Swapping side chains on a nanobody against a YceI-like protein

An arginine stands on a loop of the target, with a cluster of nanobody framework side chains gathered around it. The target is a lipid/polyisoprenoid-binding YceI-like domain-containing protein from the Bacteroidota/Chlorobiota group, and the rest of the site spans strands, loops and a little helix. All structures and outcomes here are computed rather than measured, so every effect on binding is a prediction untested by experiment.

Target sequence: MKVKFWKTIVLLMFFSAFTFAQTTFSSNASDTRNQATFESNAPLEDIVGVSNKLNSNITLNLNDITSSPKGNVKVELGAMKTGIDLRDQHLRSANWLNTEKYPHAEFELTEISDASSKNLSDTKPVKATAKGKLSIHGVTKEISAPVELTYYKETDQTKARVAGNLLKVSAGFTIKLSDYKISIPSMVAGKVDETIKVSVNFIASDSK

Starting nanobody: EVQLVESGGGLVQAGGSLRLSCVASGITVSSRNMAWYRQPPGNERDWVATIIKSTIIYADSVKGRFTVSRDNAKNTLYLQMNSLEPEDTATYYCWDPKEYIWGQGTLVTVSS

Backbone model:
């Protein structure tokens, strides 16, 4: 009797200890302040592109960001602009991104490691490595990217800009076009770099 | 500490021109990705243009009418606005996406 009751109490106490103090932050593509950029630096030409259409959903334990992080970041590739309309049209075409079939670049967060601090304190940046799955052009690859995370508690001043507690995210990484089955045509060899620099900057809110 | 200060707004007739200035401190404008945004009265902020290195990318609504430039000696970003229409009436903001900050804005009113 006592042993069975004791085991039951211990199991319930351990089960309660696994409840996560997790916070979900989101951003919507209607907030055009958020940006994803790419940069191709080739011998004959530099190309820079921007999309302001970014959705995010990030779930973190603010006391330990390495504990079961989850997230999804989705960038609309059809909204990408490079400053030349004809080039934007070519980038959307089947020969490049084929945005009619593959409208988004999508990152699924699976792990945060190498954090400068496990907890996100108000206004204090944390540097870490974000690991996850990046899907572009129908191809999914695992990547690691350095990221900077800053948490902001809501104040009267921050509420005027974005309601809720905020997560500011800054990330940069590189990709190779061939890894995503995007071939550089011989006609533009030397004008497009196989290695593309990607930068992502957004703010997400825990407000519903 | 980064600060952005917009100026040059005012009242202008449709078809007119204005040049807005954004003076930066705490960053070097020539080495930063910067943007212009505007907020029409009673509406959300709209993207106007982004400058990354020497490349300038415009929203479709302002292409051909607005020009972004910078003066590195003055650490200043400019927005030259030509052929202004009443729909361009807004508070204009300079934006640093990395620091996620605006200036205080400068009001442009375009009368018909």
């Amino acid at each position: 009797m006592k042993v069975k009751f004791w085991k039951t109490i211990v199991l319930l106490m351990f089960f309660s200890a696994f409840t996560f103090a997790q916070t979900t932050f989101s951003s919507n593509a209607s907030d055009t302040r958020n940006q994803a950029t790419f940069e191709s630096n080739a011998p004959l030409e530099d190309i820079v592109g921007v999309s302001n259409k970014l959705n995010s959903n990030i779930t973190l334990n603010l006391n330990d960001i390495t504990s079961s992080p989850k997230g999804n970041v989705k960038v609309e590739l059809g909204a990408m602009k490079t400053g030349i309309d004809l080039r934007d049209q070519h980038l959307r075409s089947a020969n490049w991104l084929n945005t009619e079939k593959y409208p988004h670049a999508e990152f699924e967060l699976t792990e945060i490691s190498d954090a400068s601090s496990k907890n996100l304190s108000d206004t204090k940046p944390v540097k870490a490595t974000a690991k996850g799955k990046l899907s572009i052009h129908g191809v999914t690859k695992e990547i690691s990217a350095p990221v900077e995370l800053t948490y902001y508690k809501e104040t009267d001043q921050t509420k005027a800009r974005v309601a809720g507690n905020l997560l500011k995210v800054s990330a940069g990484f590189t990709i190779k076009l061939s890894d995503y089955k995007i071939s550089i045509p011989s006609m533009v060899a030397g004008k497009v770099d196989e290695t593309i620099k990607v930068s992502v900057n957004f703010i997400a809110s825990d407000s519903k | 500490e980064v600060q952005l200060v917009e100026s040059g707004g005012g009242l202008v007739q449709a078809g007119g021109s204005l040049r807005l200035s954004c003076v930066a401190s705490g960053i070097t404008v020539s080495s930063r990705n910067m943007a212009w945004y505007r907020q029409p009265p009673g509406n959300e902020r709209d993207w106007v243009a982004t400058i990354i290195k020497s490349t300038i990318i415009y929203a479709d609504s302002v292409k051909g009418r607005f020009t972004v430039s910078r003066d590195n000696a003055k650490n200043t970003l400019y927005l030259q606005m030509n052929s202004l229409e009443p729909e361009d009436t807004a508070t204009y903001y300079c934006w640093d996406p990395k620091e996620y900050i605006w200036g205080q804005g400068t009001l442009v009113t375009v009368s018909s």

Residues are numbered sequentially along each chain, not by an antibody scheme. Each mutant is built from, and compared with, the best design so far, called the template. Swaps are always in the binder.

1. The I57S mutant probably binds the target far worse. In the starting template, I57 of CDR2 rests against target V50, K81 and T82. With serine there, the model finds no reliable binding pose. Serine is small and polar, so it presumably cannot cover the nonpolar surface offered by the valine, the threonine methyl and the lysine stem.

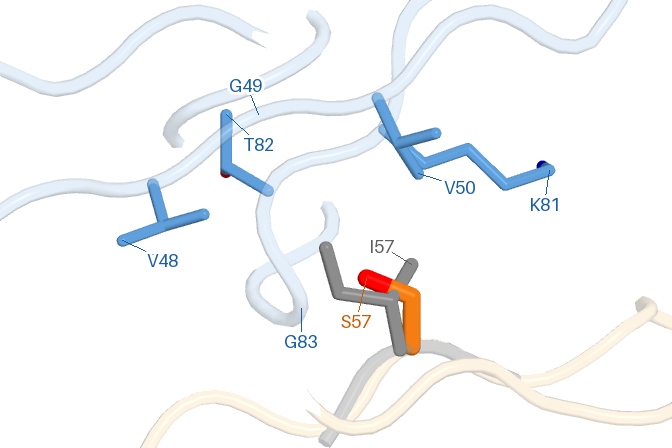
I57S laid onto the template's pose near target V50, K81 and T82, with the old side chain gray, the new one orange and target residues blue. These views use one predicted model apiece and draw its polar contacts as dashes; the text follows the consensus of the predictions, so the two can differ.

2. I56L, I57S and P97V, applied together, yield a far looser predicted binder. In the template, I56 only grazes target G83, while P97 of CDR3 leans on target Q35. The mutant has no dependable pose. Since I57S is damaging enough alone, we learn little about its companions.

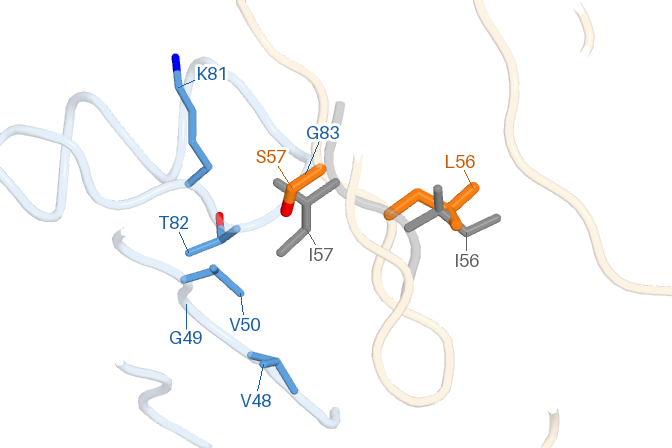
I57S and I56L near target V50, K81, T82 and G83.

3. I57Q is likely to be highly detrimental relative to the template. Glutamine restores the bulk that serine lacks, yet the model again cannot place the binder with confidence. Size alone is evidently insufficient, and a polar amide may be costly to bury against target V50 and T82.

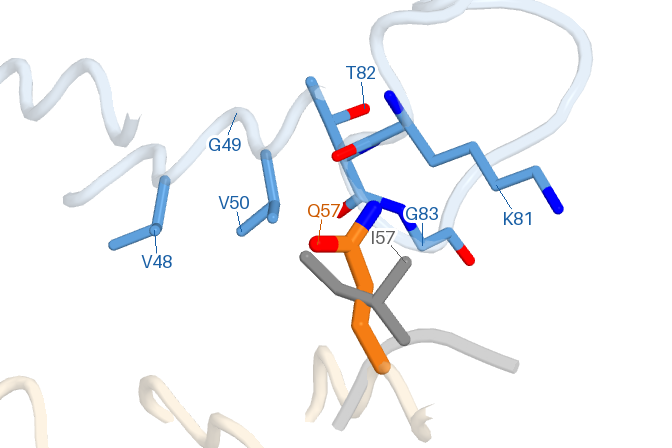
I57Q beside target V50, K81 and T82.

4. Applied to this binder, T55G, I57T and Y100R are predicted to be very harmful. The swaps remove the side chain touching target V48, put a hydroxyl at position 57, and replace the CDR3 ring lying on target F202 and I203 with a positive charge. No trustworthy pose remains, and any of them could be responsible.

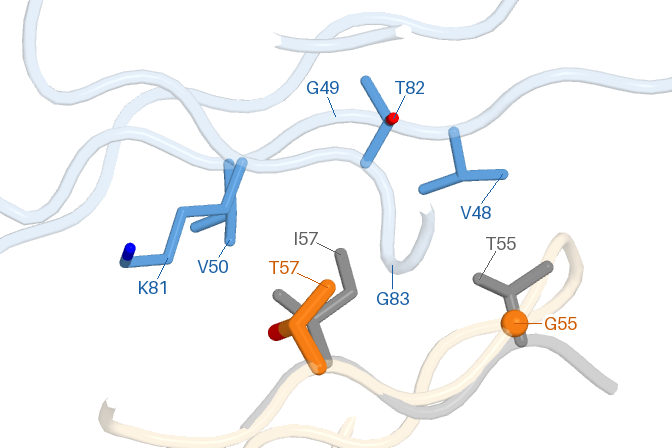
I57T and T55G laid onto the template's pose near target V48, V50 and T82.

5. The swap Y100F is made, and the predicted outcome is an improvement. Tyrosine hydrogen-bonds to target N34 and contacts F202 and I203; phenylalanine gives up that bond and settles against K168 and I203. Elsewhere, binder R45 now packs against target R33, and the binder's W47 backbone bonds to target T32. The hydroxyl seems dispensable in this arrangement, perhaps because the plain ring seats better. This mutant becomes the template.

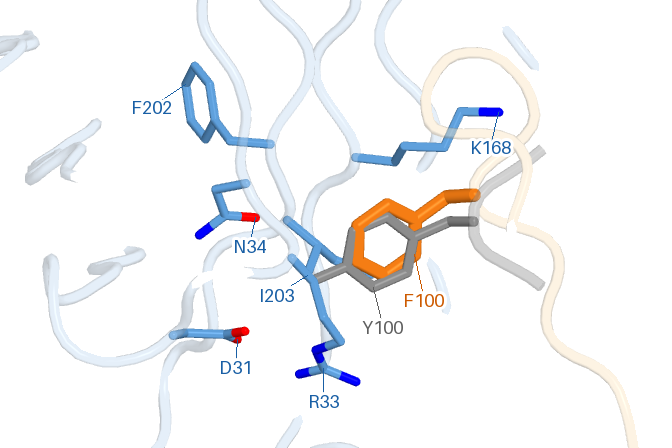
Y100F among target N34, K168, F202 and I203.

6. Following Y58F, K98T and F100Y, the binder is expected to hold the target less tightly. Position 58 still only brushes target K81, and position 98 keeps its backbone hydrogen bond to target K168. The restored tyrosine touches I203 but leaves K168, and binder R45 withdraws from target R33. Lost packing may explain the decline, though no single swap can be blamed.

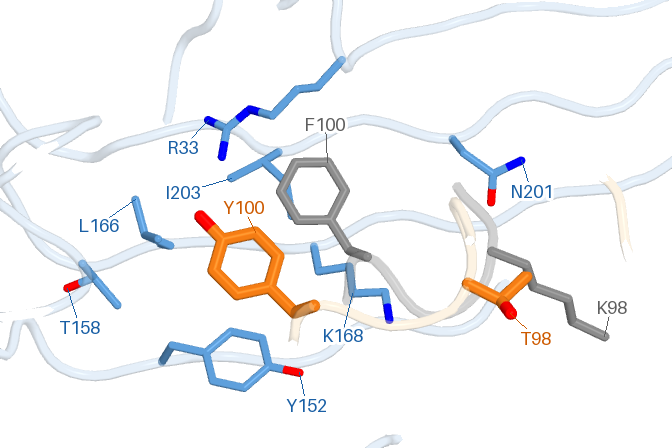
F100Y and K98T with target R33, K168, N201 and I203.

7. The I57H, W95Q and E99Y mutant probably binds far worse. In the current template, I57 covers target V48, G49, V50, K81 and T82, W95 lies against target R33, and the E99 backbone bonds to target K168. No convincing pose survives the swaps. Another polar residue at 57 is a plausible cause, although losing the tryptophan ring could also matter.

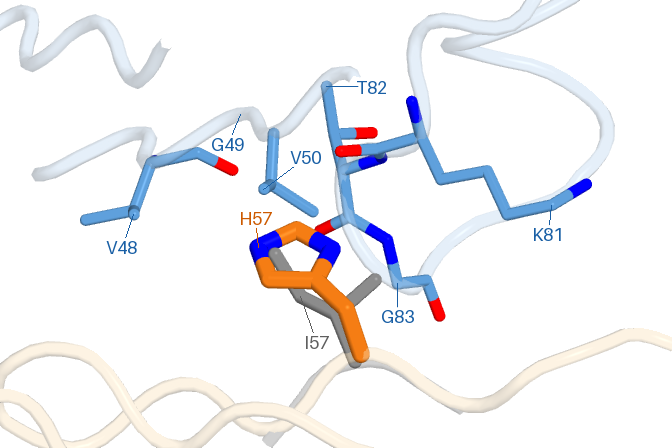
I57H laid onto the template's pose beside target V48, G49, V50, K81 and T82.

8. K98V, applied to this binder, yields a looser complex in the prediction. The hydrogen bond to target K168 persists, as a backbone bond can. The losses are remote: binder R45, W47 and T50 give up contacts with target R33, T32 and Q35, respectively, and binder K53 approaches the like-charged target K197. A β-branched valine may reshape CDR3 and shift the whole binder.

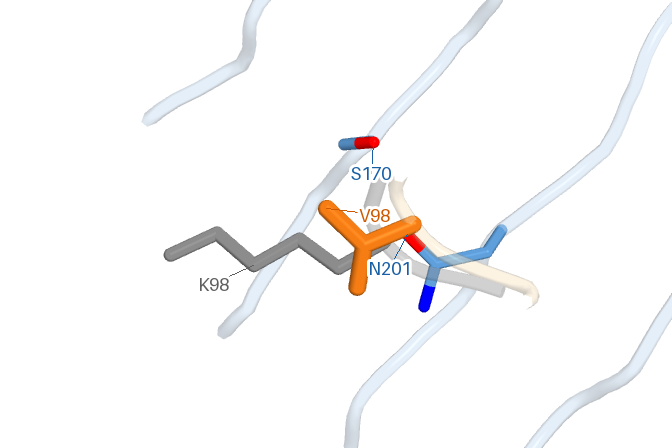
K98V near target S170 and N201.

9. I57M is likely, relative to the template, to be strongly detrimental. Methionine keeps a defined pose against target V50, K81 and T82, but lets go of V48 and G49. Binder R45 and T50 also lose their packing on target R33 and bond to Q35, respectively. Being nonpolar is apparently not enough: the side chain must also fit.

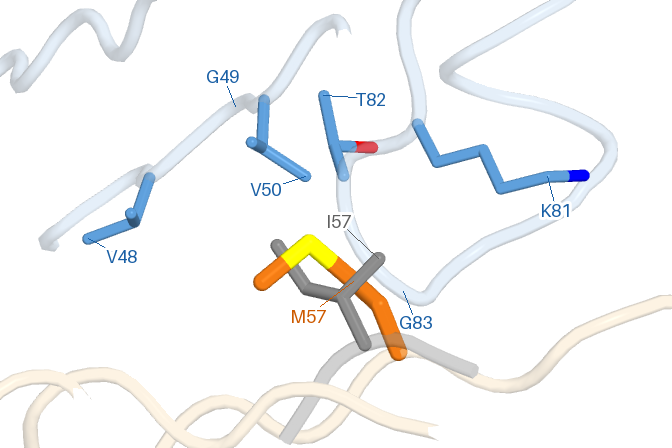
I57M alongside target V48, G49, V50, K81 and T82.

10. Applied together, I57M, Y58G and K98V are predicted to weaken binding. Methionine now reaches target G49 but still misses V48, while G58, like the tyrosine before it, hardly meets target K81. V98 keeps the backbone bond to target K168, and binder R45 and T50 again lose their contacts. The decline is milder than with I57M alone, hinting that context matters to methionine.

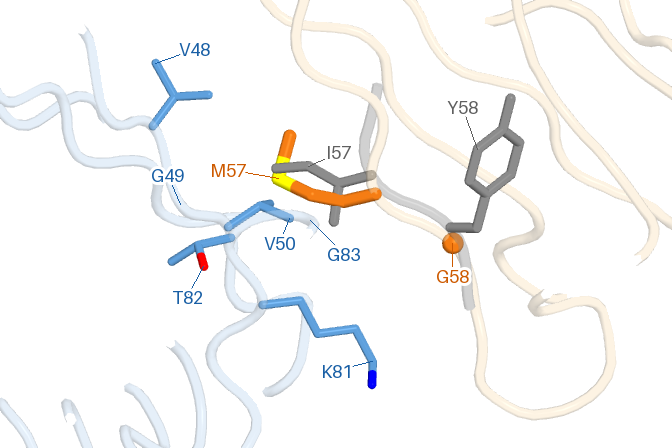
I57M and Y58G near target G49, V50, K81 and T82.

11. The swaps I57N, K98D and F100I are made, and the predicted outcome is a steep decline. They put an amide against target V50, reverse a CDR3 charge, and remove the ring lying on target K168 and I203. The model cannot settle on a pose. This agrees with the other polar swaps at 57 without isolating the cause.

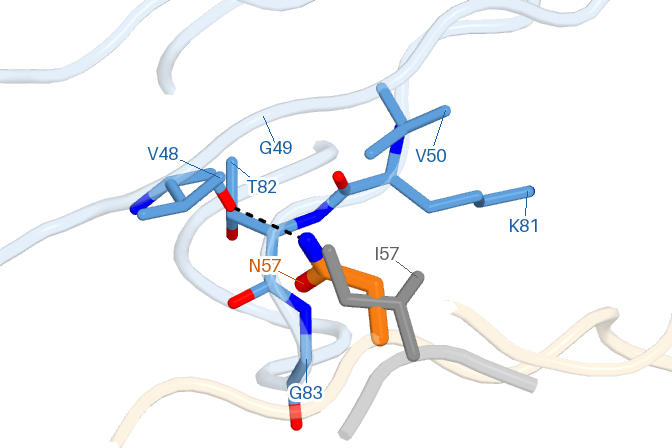
I57N facing target V48, V50, K81 and T82.

12. Following I57M, Y58G and W95Y, the binder is expected to grip the target more tightly. M57 now covers the whole patch, V48 included. G58 stays marginal, and Y95 only skims target R33, where tryptophan packed. Binder D46 gains a hydrogen bond to target T32, and binder K53 a salt bridge to target D46. These gains seem to outweigh losses at target Q35 and R161, and the approach of binder K63 to the like-charged target K81. Unlike mutant 10, this one keeps K98 and has Y95, so the credit belongs to the combination. All three swaps enter the template.

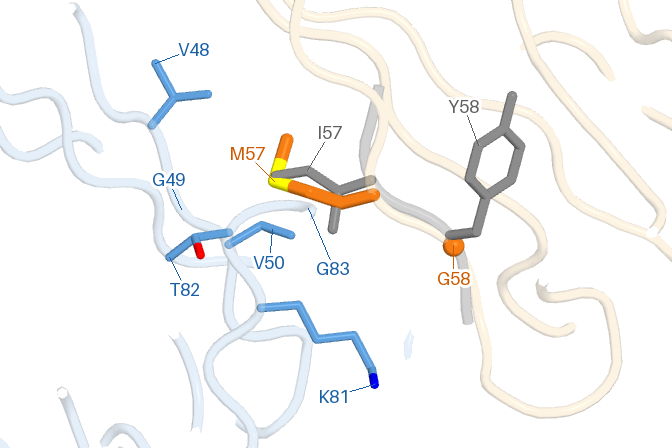
I57M and Y58G against target V48, G49, V50, K81 and T82.

13. The R32K mutant probably binds the target better. Neither arginine nor lysine at this CDR1 position makes a lasting contact with the target, and the positive charge is conserved. The contacts do not explain the gain. K32 is carried into the template.

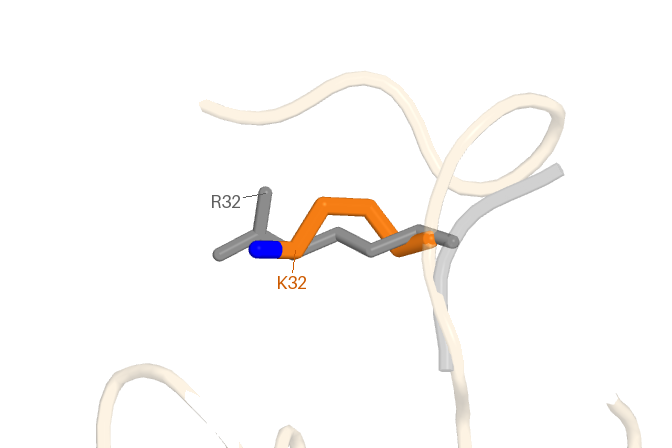
R32K, with no target residue close enough to be drawn.

14. T55E, I56R and M57L, applied to this binder, yield a far looser predicted complex. The swaps place charges beside target V48 and G83 and exchange the well-seated methionine for a branched leucine. The pose becomes unreliable. Glutamate may be repelled by the nearby target D46, or leucine may fit poorly; this mutant cannot separate the possibilities.

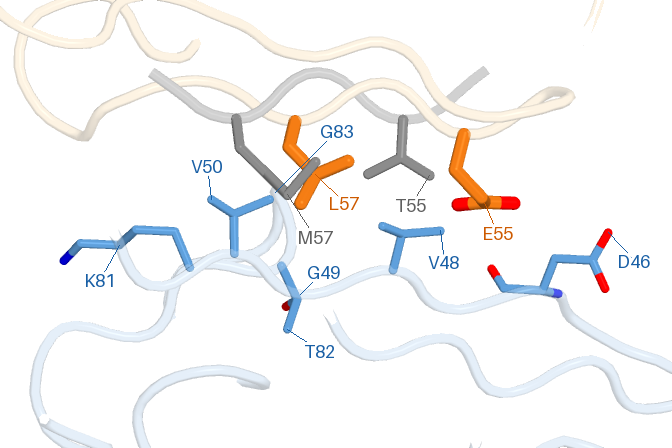
M57L and T55E near target D46, V48, V50 and T82.

15. T50N, E99A and F100Y are together likely to be beneficial relative to the template. In CDR2, N50 hydrogen-bonds to target Q35, which T50 by now scarcely reaches, and binder Y37 bonds to Q35 too. A99 drops a faint contact with target K168. Y100 retains the ring's packing on target K168, N201 and I203, though not F202, and adds hydrogen bonds to S170, N201 and the backbones of V169 and F202. In contrast to mutants 5 and 6, tyrosine is on the favored side, perhaps because it now finds these partners. No swap is isolated, and all three join the template.

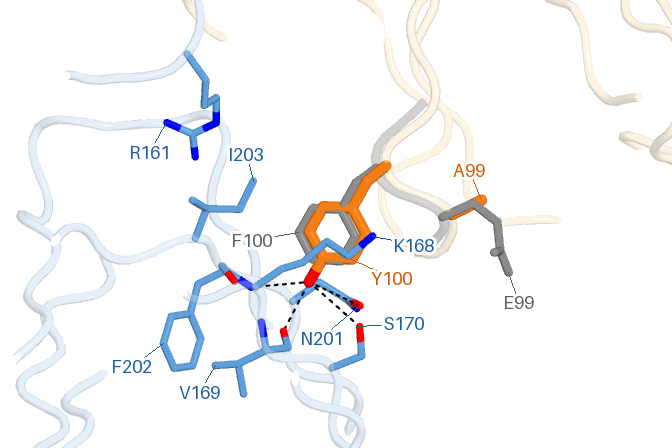
F100Y and E99A near target K168, V169, S170, N201, F202 and I203.

16. Applied to this binder, N50K, P97G and Y100W are predicted to be severely detrimental. Both N50 and P97 meet target Q35 in the template, and tryptophan lacks the hydroxyl of Y100. The mutant has no credible pose. Lost hydrogen bonds, a larger ring and a floppier CDR3 could each contribute.

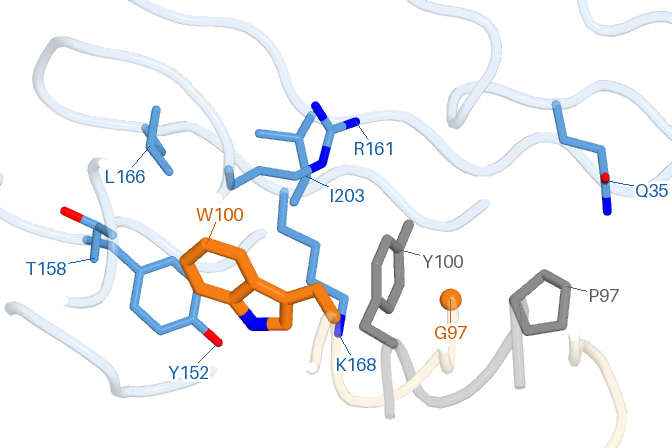
Y100W and P97G near target Q35, K168 and I203.

17. The swap T55V is made, and the predicted outcome is essentially no change. Valine has threonine's shape, so it keeps the contact with target V48, and it also touches target D46. Binder S54 gains a hydrogen bond to that aspartate, and binder K53 packs against target E39. Extra contacts need not mean better binding, and the template keeps T55.

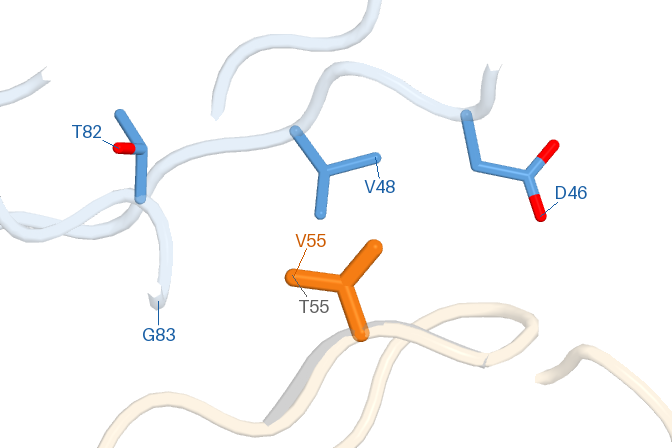
T55V beside target D46 and V48.

The best design is mutant 15, which carries R32K, T50N, I57M, Y58G, W95Y and E99A, with position 100 back at its original tyrosine. Its modeled interface is confident, and it is predicted to bind far better than the starting nanobody.

Final nanobody: EVQLVESGGGLVQAGGSLRLSCVASGITVSSKNMAWYRQPPGNERDWVANIIKSTIMGADSVKGRFTVSRDNAKNTLYLQMNSLEPEDTATYYCYDPKAYIWGQGTLVTVSS

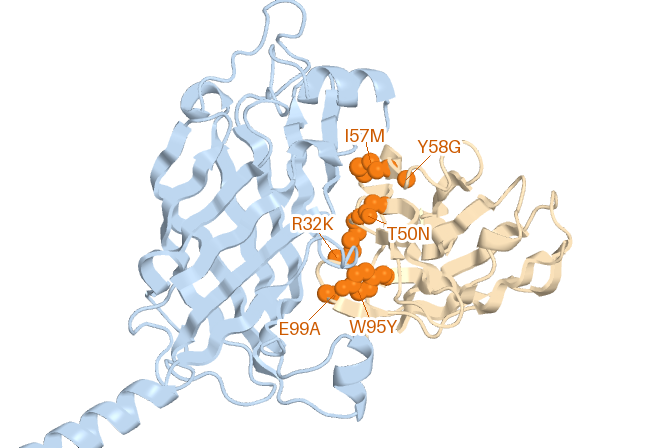
The final complex, with the target pale blue, the binder pale orange and the side chains that differ from the start as orange spheres.

What does this target want? The predictions favor a closely fitting nonpolar side chain at binder position 57, spanning target V48, G49, V50, K81 and T82. Isoleucine serves, as does methionine in the company of G58 and Y95. Nearby, binder I52 covers target T37 and V48, and position 55 accepts threonine or valine. At binder position 100 they favor an aromatic ring against target K168 and I203, with tyrosine suited to a setting where it can hydrogen-bond around S170 and N201.

In the final model, binder Y37 and N50 offer hydrogen bonds to target Q35, with P97 packed alongside. Framework residues Y37, E44, R45, D46, W47 and W102 surround target T32 and R33. Complementary charges complete the interface: binder K53 pairs with target E39 and D46, binder D60 with target K81, and binder K63 with target D85.

The predictions argue against polar residues at 57, methionine there without supporting swaps, and valine at 98. Arginine, isoleucine or tryptophan at 100, and charges at 50, 55 or 56, are also suspect, although each appears only alongside other swaps.